Shaping an antibody Fv against AlpA

A tryptophan sits on a helix with an arginine beside it and another a turn away. It is the landmark of our site on the CP4-57 regulatory protein AlpA, from Pseudomonadota. All the structures and binding effects we discuss are computed predictions, and none has been measured.

Here is the target: MTTQTAPKREVPPIHPSATHASDLQLAARYGVGRATIWRWAQNGRIPQPVKLSPGCTRWRLADLEEWEAAQ

Here is the starting antibody Fv: VH: EVQLVESGGGLVQPGGSLRLSCAASGFTFSSYSMTWVRQAPGKGLEWVSYIFYIEDKTYYADSVKGRFTISRDNSKNTLYLQMNSLRAEDTAVYYCARKLDEYDGEFLDVWGQGTLVTVSS VL: DIQMTQSPSSLSASVGDRVTITCQASQDVRSFLNWYQQKPGKAPKLLIYDAKYLHTGVPSRFSGSGSGTDFTFTISSLQPEDIATYYCQQLLRFPFTFGQGTKVEIK

A model of the two together, with the target as the first chain:
Amino acid sequence: MTTQTAPKREVPPIHPSATHASDLQLAARYGVGRATIWRWAQNGRIPQPVKLSPGCTRWRLADLEEWEAAQ
Amino acid sequence: EVQLVESGGGLVQPGGSLRLSCAASGFTFSSYSMTWVRQAPGKGLEWVSYIFYIEDKTYYADSVKGRFTISRDNSKNTLYLQMNSLRAEDTAVYYCARKLDEYDGEFLDVWGQGTLVTVSS
Amino acid sequence: DIQMTQSPSSLSASVGDRVTITCQASQDVRSFLNWYQQKPGKAPKLLIYDAKYLHTGVPSRFSGSGSGTDFTFTISSLQPEDIATYYCQQLLRFPFTFGQGTKVEIK
């Protein structure tokens, strides 16, 4: 939650049957910016994403849940 | 009203030291990342340093690494830049800026007016 | 380090002209590219974030596009108050480098 004046983008909820999450969904989940999610992946802090198709890179929820449990 | 006010600029000899301060008001200072950006006279903007709000991590441009130290005192709502071993090329207006780290955007949304540092014999 | 190269370095245009500035990153920065306006003697102001989104209160004549390494900033109809220097900045990787700036003047 911030005090910024810019309108917030809608964050689609993670569908209950989903197996992957987008950078925007993770940014909202962890309370950081989208760029921070990418920097964390590059630095090995969170699991690496997978490229499902050109322009479509996502994180496996199973990997994230395992990582979250180890925190 | 959200405000950032830099201070501590001035004339200093090469090899000298100077500490810049950035007083913040109108927002919860501890919840935001902070940045220093400088601009040499007649030149473009140069990112100098960054301090992350979630963890105690700091980052520096190569041109200042080892000589400058960014720090913050959340109890005083103040950001600092300790500048050591100053060189003529450090002459610039120094801006502090609040960095927004929201899921829907990362950017420098509030800037101070700047403080001039002149490094000259 | 990711280098950001703006083109042109300066330009002159008439009021009402369409103005286009480009910013090229030396490495993929995805969409993490902002545009700032700086008037003489003033601190920069954010215009556009995440390549294409207008910051609150920014007139709709300003726009941005692009992703990856190639980005474009456009003023659809130049106004006298748009005389300034414009900077791009990438925010994917430290250091968060700026372009060298583009000075926009009235002809």
């Amino acid at each position: 939650m911030t005090t910024q004046t810019a309108p917030k983008r809608e964050v689609p909820p993670i569908h209950p049957s989903a197996t992957h999450a987008s950078d925007l969904q993770l940014a909202a989940r962890y309370g950081v910016g989208r760029a921070t999610i990418w920097r964390w992946a590059q630095n090995g802090r969170i699991p690496q994403p997978v490229k499902l198709s050109p322009g479509c890179t996502r994180w496996r929820l199973a990997d994230l849940e395992e990582w979250e449990a180890a925190q | 009203e959200v405000q950032l006010v830099e201070s501590g600029g001035g004339l200093v000899q090469p090899g000298g030291s100077l500490r810049l301060s950035c007083a913040a008001s109108g927002f919860t200072f501890s919840s935001y990342s902070m940045t220093w950006v400088r601009q040499a006279p007649g030149k473009g903007l140069e990112w100098v340093s960054y301090i992350f709000y979630i963890e105690d991590k700091t980052y520096y441009a190569d041109s200042v690494k080892g000589r400058f130290t960014i720090s913050r005192d959340n109890s005083k709502n103040t950001l600092y830049l300790q500048m050591n071993s100053l060189r003529a090329e450090d002459t610039a207006v120094y801006y502090c800026a609040r960095k927004l780290d929201e899921y829907d955007g990362e950017f420098l949304d509030v800037w101070g007016q700047g403080t001039l540092v002149t490094v000259s014999s | 380090d990711i280098q950001m190269t703006q083109s042109p370095s300066s330009l002159s245009a008439s009021v009402g002209d369409r103005v286009t500035i480009t910013c090229q990153a030396s490495q993929d920065v995805r969409s993490f590219l902002n545009w700032y306006q700086q008037k003489p003697g003033k601190a920069p102001k954010l215009l556009i974030y995440d390549a294409k989104y207008l910051h609150t209160g920014v007139p709709s004549r300003f726009s941005g596009s692009g992703s990856g390494t190639d980005f474009t900033f456009t003023i659809s109809s130049l106004q006298p108050e748009d005389i300034a220097t414009y900077y791009c900045q990438q925010l994917l990787r430290f250091p968060f480098t700026f372009g060298q700036g583009t000075k926009v003047e009235i002809k």

Numbering runs sequentially along each chain, with no antibody scheme applied. Binder residues are always called heavy or light, and the rest, like our tryptophan W38, belong to the target. Each design is built on and compared with the best so far, which we call the working design.

Design 1. We begin with heavy Y32F, in CDR-H1, where the tyrosine has no stable contact with the target. If this change is made, the binder is predicted to bind about equally well. The phenylalanine finds no partner either, so the hydroxyl seems dispensable. A few CDR-H3 contacts with K8 and R9 drop away at no evident cost. We keep the starting design.

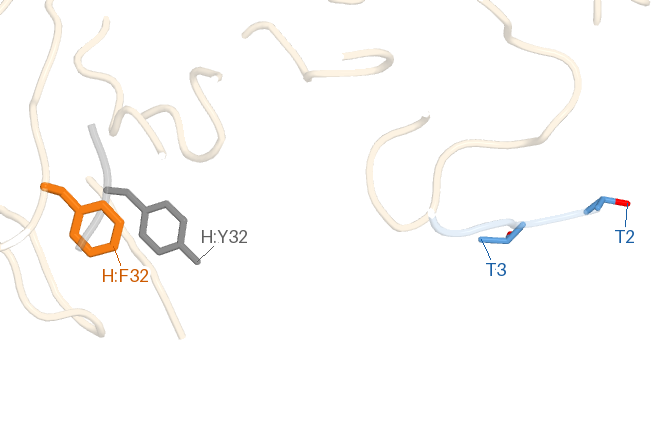
Heavy Y32F with target T2 and T3, showing the old side chain in gray, the new one in orange and target residues in blue. Dashes in these pictures mark polar contacts in a single prediction; a bond that most other predictions lack is treated as absent in the text.

Design 2. Next is heavy D101E + heavy Y103F, both in CDR-H3. The aspartate only grazes G31, V32 and G33. The tyrosine lies against K8, R9, V11, L24, A27 and A28 and hydrogen-bonds to the backbones of R9 and V32. Predicted affinity decreases against the working design. The glutamate gains hydrogen bonds to G33 and T36. The phenylalanine keeps the hydrophobic patch but leaves K8 and R9, and its backbone bond moves to R34. Losing the hold on R9 may outweigh the gains, though we cannot separate the two changes.

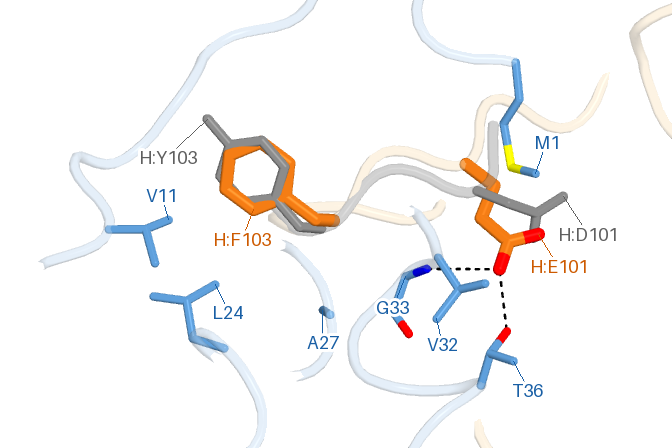
Heavy D101E + heavy Y103F near target V11, L24, A27, V32, G33 and T36.

Design 3. Now take heavy D101I + heavy D104A + light L92I. Heavy D101 skims G31 to G33, heavy D104 packs and hydrogen-bonds along the K8–R9 stretch, and light L92, in CDR-L3, brushes A35, W38, R39 and Q42. Relative to the working design, these changes make a far poorer predicted binder. No reliable bound structure emerges, so we have no new contacts to read. Removing two acids from a binder facing a basic site is one plausible cause.

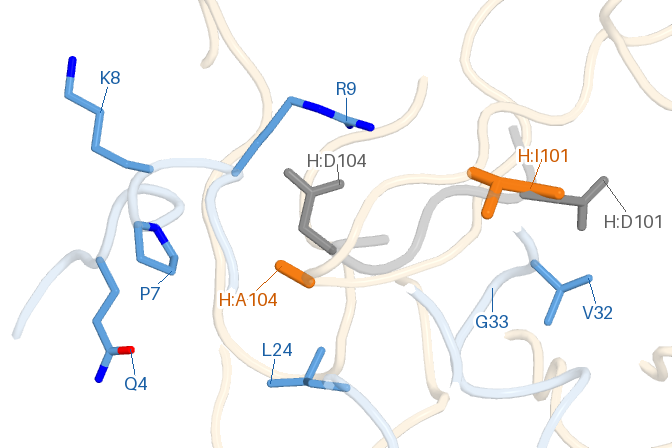
Heavy D104A + heavy D101I near target K8, R9, V32 and G33.

Design 4. We turn to CDR-L1 with light S31D, where the serine hydrogen-bonds to R34. With this change, the binder is expected to bind better. The aspartate forms a salt bridge with R34, while light Y49 loses its packing on A6. The gain probably comes from giving the arginine a second negative partner alongside light D50. This becomes the working design.

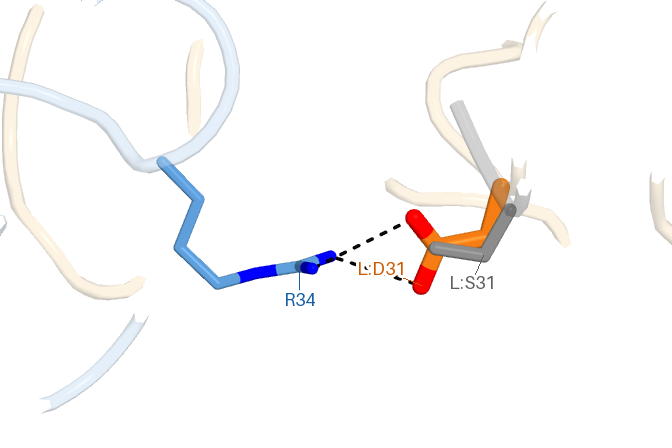
Light S31D beside target R34.

Design 5. Consider heavy Y53R + heavy E106G + light Y49F. Heavy Y53, in CDR-H2, hydrogen-bonds to the G31 backbone, and light Y49, in the framework, just reaches P7 and R9. Heavy E106, in CDR-H3, rests on G33 and A35, hydrogen-bonds to T36 and pairs with R39. Computed affinity falls sharply, and the complex cannot be modelled with confidence. Deleting such a well-connected glutamate is the natural suspect, but adding an arginine near a positive surface could also hurt.

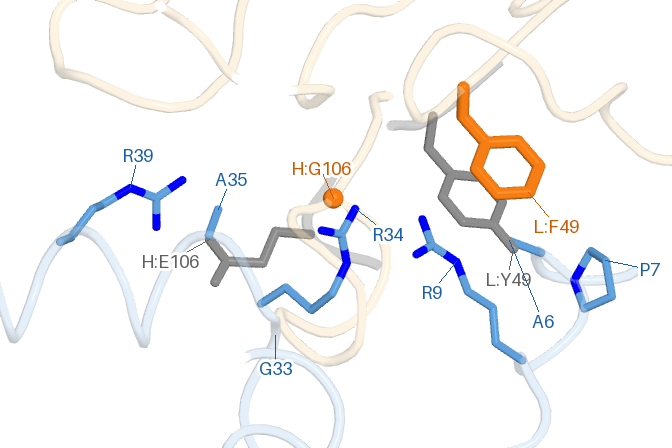
Heavy E106G + light Y49F near target P7, R9, G33, A35 and R39.

Design 6. Here we have heavy E102L + light R30D + light L91S. The glutamate, in CDR-H3, forms a salt bridge with K8. The arginine, in CDR-L1, lies on W38, and the leucine, in CDR-L3, bonds to R39 through its backbone. Compared with the working design, the result is predicted to be a much poorer binder. Again there is no trustworthy pose. Three contact positions change at once, so the loss cannot be assigned.

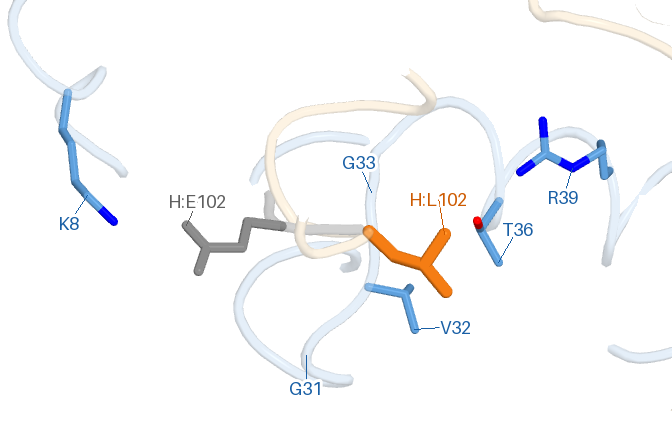
Heavy E102L, laid onto the earlier design's pose, near target K8, G31, V32 and G33.

Design 7. This one is heavy D104Y + light R30L + light D31Q. In the working design, heavy D104 has a salt bridge and hydrogen bonds with R9, light R30 covers W38, and light D31 pairs with R34. If we make these changes, the binder is predicted to bind worse. The leucine still covers W38, but the glutamine merely leans on R34, and the tyrosine retains only K8 packing and one backbone bond to R9. Heavy E102 also lets go of K8. Three lost salt bridges offer a likely explanation.

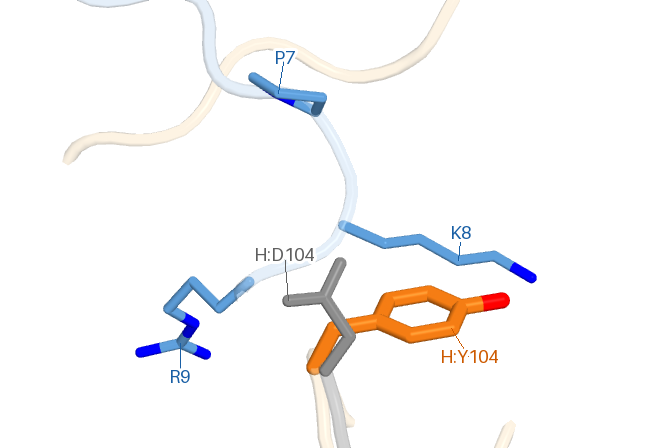
Heavy D104Y near target P7, K8 and R9.

Design 8. We try heavy G105Y, at a CDR-H3 glycine that has only glancing contact with R9. Modelled affinity drops steeply from that of the working design. Yet the tyrosine packs and hydrogen-bonds at A6, and light Y49 regains A6 too, so the contacts do not explain the result. Perhaps the loop needs glycine's small size or backbone freedom between heavy D104 and heavy E106.

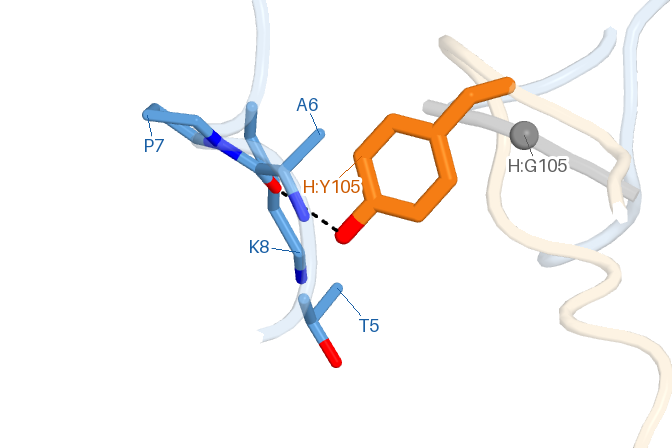
Heavy G105Y near target T5, A6, P7 and K8.

Design 9. Next comes light L54F + light L91Y. The first leucine, in CDR-L2, has no regular partner, and the second makes its backbone bond to R39. Relative to the working design, this pair makes a roughly equivalent predicted binder. The phenylalanine grazes A6, and the tyrosine keeps the R39 bond and adds packing on A35. Meanwhile heavy E106 loses A35 and heavy D104 loses a bond to R9, so gains and losses may cancel. We leave both changes behind.

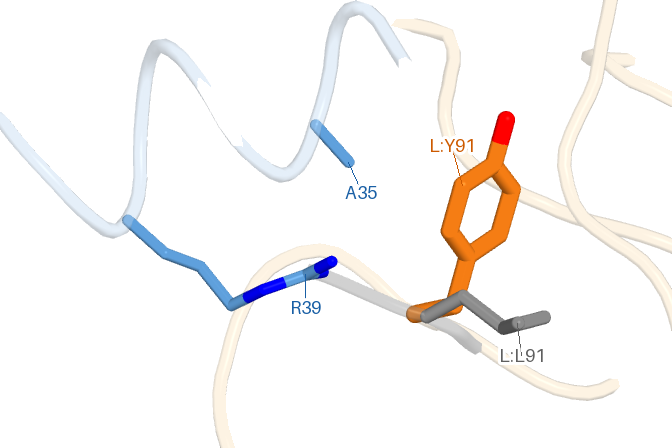
Light L91Y with target A35 and R39.

Design 10. Now we make heavy E55D + heavy E102L. The first glutamate, in CDR-H2, pairs with R45, and the second pairs with K8. With both changes, the binder is expected to bind better. The shorter aspartate keeps its bridge to R45, while the leucine gives up K8 and lightly touches V32 and G33. The contacts show no clear source for the gain, and neither change can claim it alone. They do suggest that the K8 bridge is expendable, and that heavy E102L alone did not sink design 6. Both enter the working design.

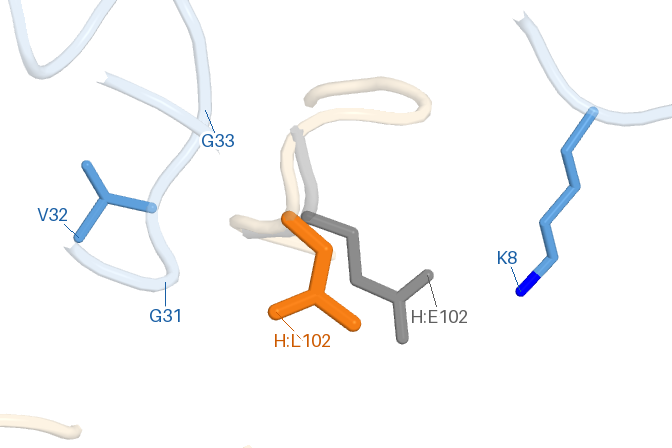
Heavy E102L with target K8, G31, V32 and G33.

Design 11. We move to heavy Y53F + light L92Y + light F94D. Heavy Y53 bonds to the G31 backbone. In CDR-L3, light L92 scarcely meets W38 and R39, and light F94 packs against R39. Predicted affinity increases over the working design. The new tyrosine packs on W38 and Q42 and hydrogen-bonds to Q42 through both side chain and backbone. Heavy F53 settles on V32, and light D94 hardly reaches R39, forming no salt bridge. The tyrosine's blend of ring and hydroxyl looks well suited to this end of the helix, but the credit belongs to the set. All three are carried forward.

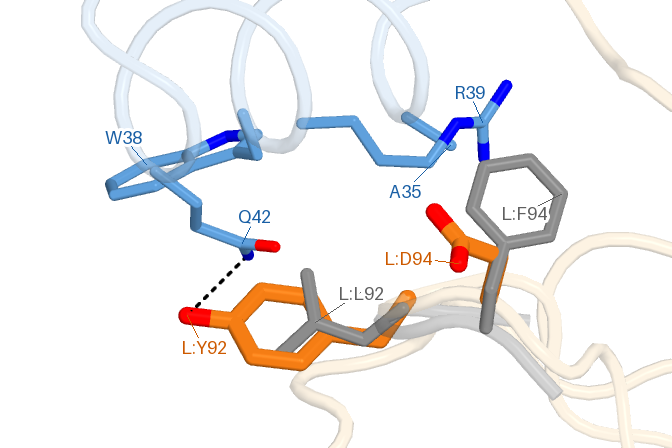
Light L92Y + light F94D near target A35, W38, R39 and Q42.

Design 12. Take heavy Y103F + light F32W. The tyrosine now sits on V11, L24, A27 and A28, and the phenylalanine, in CDR-L1, sits on R34, A35 and W38. Against the working design, this makes a far poorer predicted binder. Both new rings keep those partners, and heavy F103 adds a backbone bond to R34. But light D31 loses its bridge to R34, light D50 its bridge to R9, and heavy D104 a backbone bond to R9. The bulkier tryptophan may disturb this network, although heavy Y103F has now featured in two setbacks.

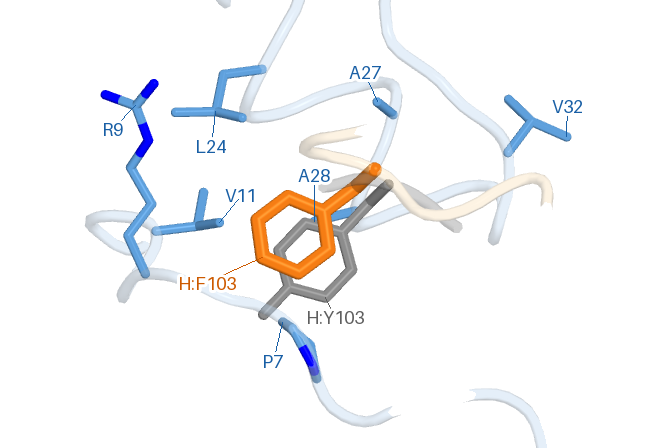
Heavy Y103F near target R9, V11, L24, A27, A28 and V32.

Design 13. Here is light R30D by itself, replacing the arginine that lies on W38. If this change is made, the binder is predicted to bind worse. The aspartate loses the W38 packing and sits close to D23, and light Y92 drops its backbone bond to Q42. Lost packing and repulsion between acids probably both contribute. Even a largely basic site has its negative spots.

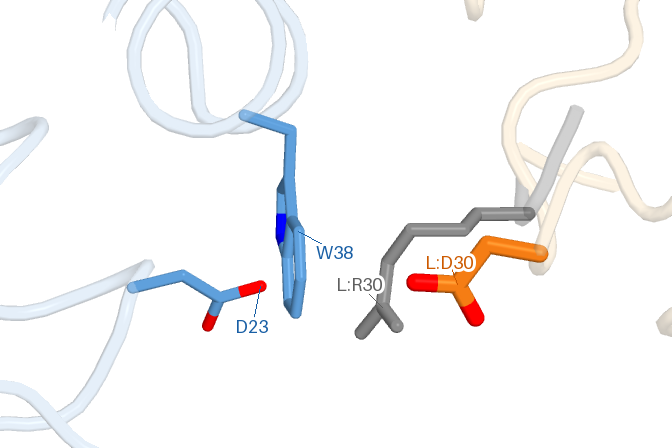
Light R30D with target D23 and W38.

Design 14. We try heavy D101T + light L54F + light F96Q. Heavy D101 skims G31 to G33 and T36, light L54 brushes Q4 and A6, and light F96, in CDR-L3, packs against R39. Computed affinity is roughly maintained. The threonine packs on V32, and light F54 lies along Q4 to P7 as nearby light-chain residues add contacts with that stretch. However, the glutamine largely withdraws from R39, and light Y92 stops packing on Q42. Contacts with this possibly mobile tail may be worth little, or may just offset the losses. The working design stands.

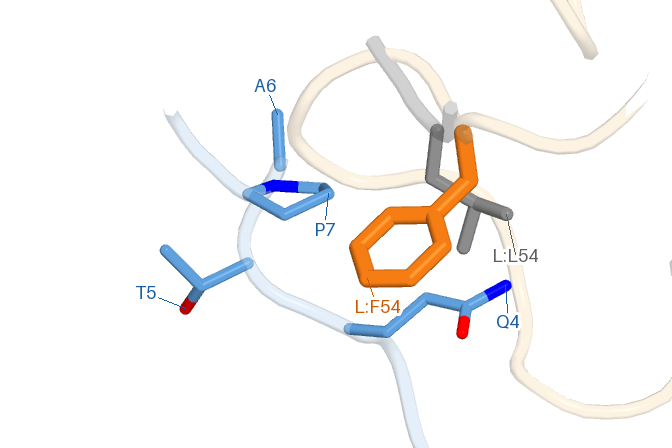
Light L54F along target Q4, T5, A6 and P7.

Design 15. Next, light D31W replaces the aspartate paired with R34. Relative to the working design, it makes a poorer predicted binder. The tryptophan hardly touches R34, light D50 loses its own bridge to that arginine, and light Y92 loses its backbone bond to Q42. Together with the serine and glutamine we have seen here, this suggests the position wants negative charge more than bulk.

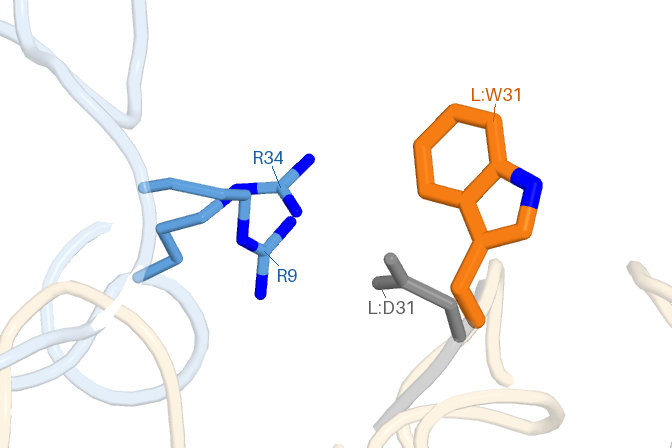
Light D31W with target R9 and R34.

Design 16. Consider light F32I + light D50S + light F96L. Light F32 covers R34, A35 and W38, light D50 in CDR-L2 bridges both R9 and R34, and light F96 rests on R39. With these changes, the binder is expected to bind worse. The leucine keeps R39, but the isoleucine leaves R34 and the serine forms neither salt bridge. New heavy-chain contacts with T5, P7 and R39 apparently cannot make up for the loosened hold on R9 and R34.

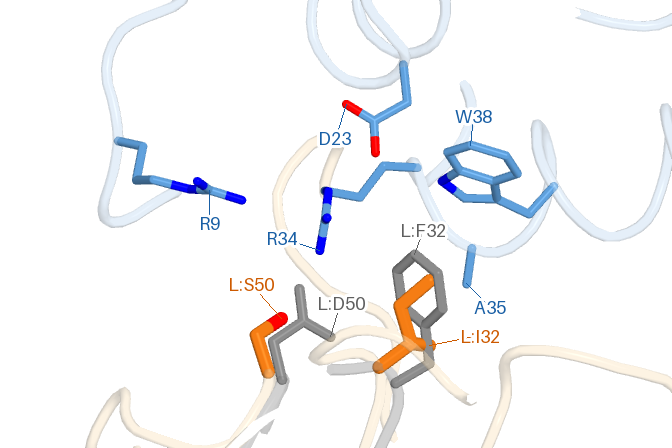
Light F32I + light D50S near target R9, R34, A35 and W38.

Design 17. We make light R30K, again at the arginine on W38. Predicted affinity stays about level with the working design. The lysine also packs on W38, and light Y92 loses its backbone bond to Q42 without evident cost. Either long, positive side chain seems to suit a spot on a tryptophan and near D23. We retain the arginine.

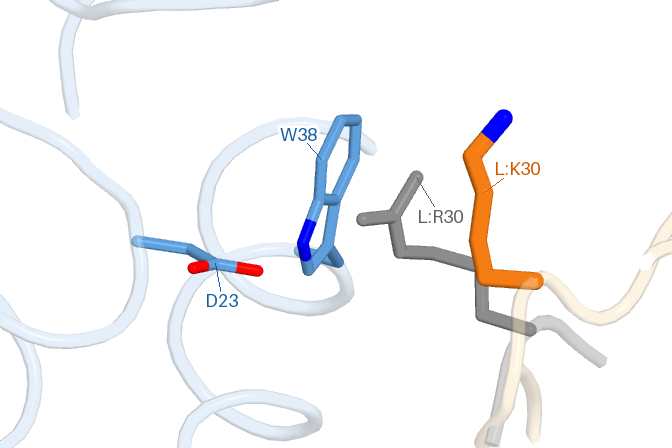
Light R30K with target D23 and W38.

The best overall is design 11, which carries heavy Y53F + heavy E55D + heavy E102L + light S31D + light L92Y + light F94D. It is predicted to bind far better than the starting design, with a confidently modelled interface.

Here is its sequence: VH: EVQLVESGGGLVQPGGSLRLSCAASGFTFSSYSMTWVRQAPGKGLEWVSYIFFIDDKTYYADSVKGRFTISRDNSKNTLYLQMNSLRAEDTAVYYCARKLDLYDGEFLDVWGQGTLVTVSS VL: DIQMTQSPSSLSASVGDRVTITCQASQDVRDFLNWYQQKPGKAPKLLIYDAKYLHTGVPSRFSGSGSGTDFTFTISSLQPEDIATYYCQQLYRDPFTFGQGTKVEIK

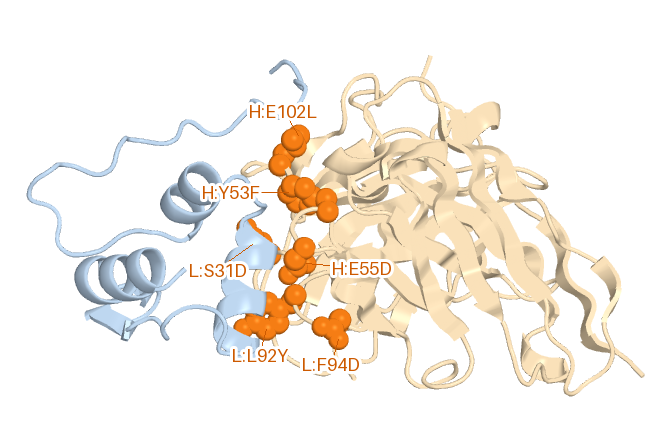
The whole final complex, with the target in pale blue, the binder in pale orange and side chains that differ from the start as orange spheres.

So what does AlpA want? The predictions favor acids facing its arginines: light D31 and light D50 at R34, heavy D104 and light D50 at R9, heavy E106 at R39, and heavy D55 at R45. Of these, only light 31 is tested by single changes.

They also favor rings over the exposed helices: heavy Y103 on the patch formed by V11, L24, A27 and A28, light F32 across R34, A35 and W38, and light Y92 against W38 and Q42. Heavy F53 on V32 fits this picture, though these preferences all rest on combined changes. Light 30 is best kept as arginine or lysine, and heavy 105 as glycine.

The predictions argue against an acid next to D23, a bulky ring at light 31 or heavy 105, and stripping the acids that hold R9, R34 and R39. Extra contacts with the target's N-terminal tail bring no predicted net gain in these designs.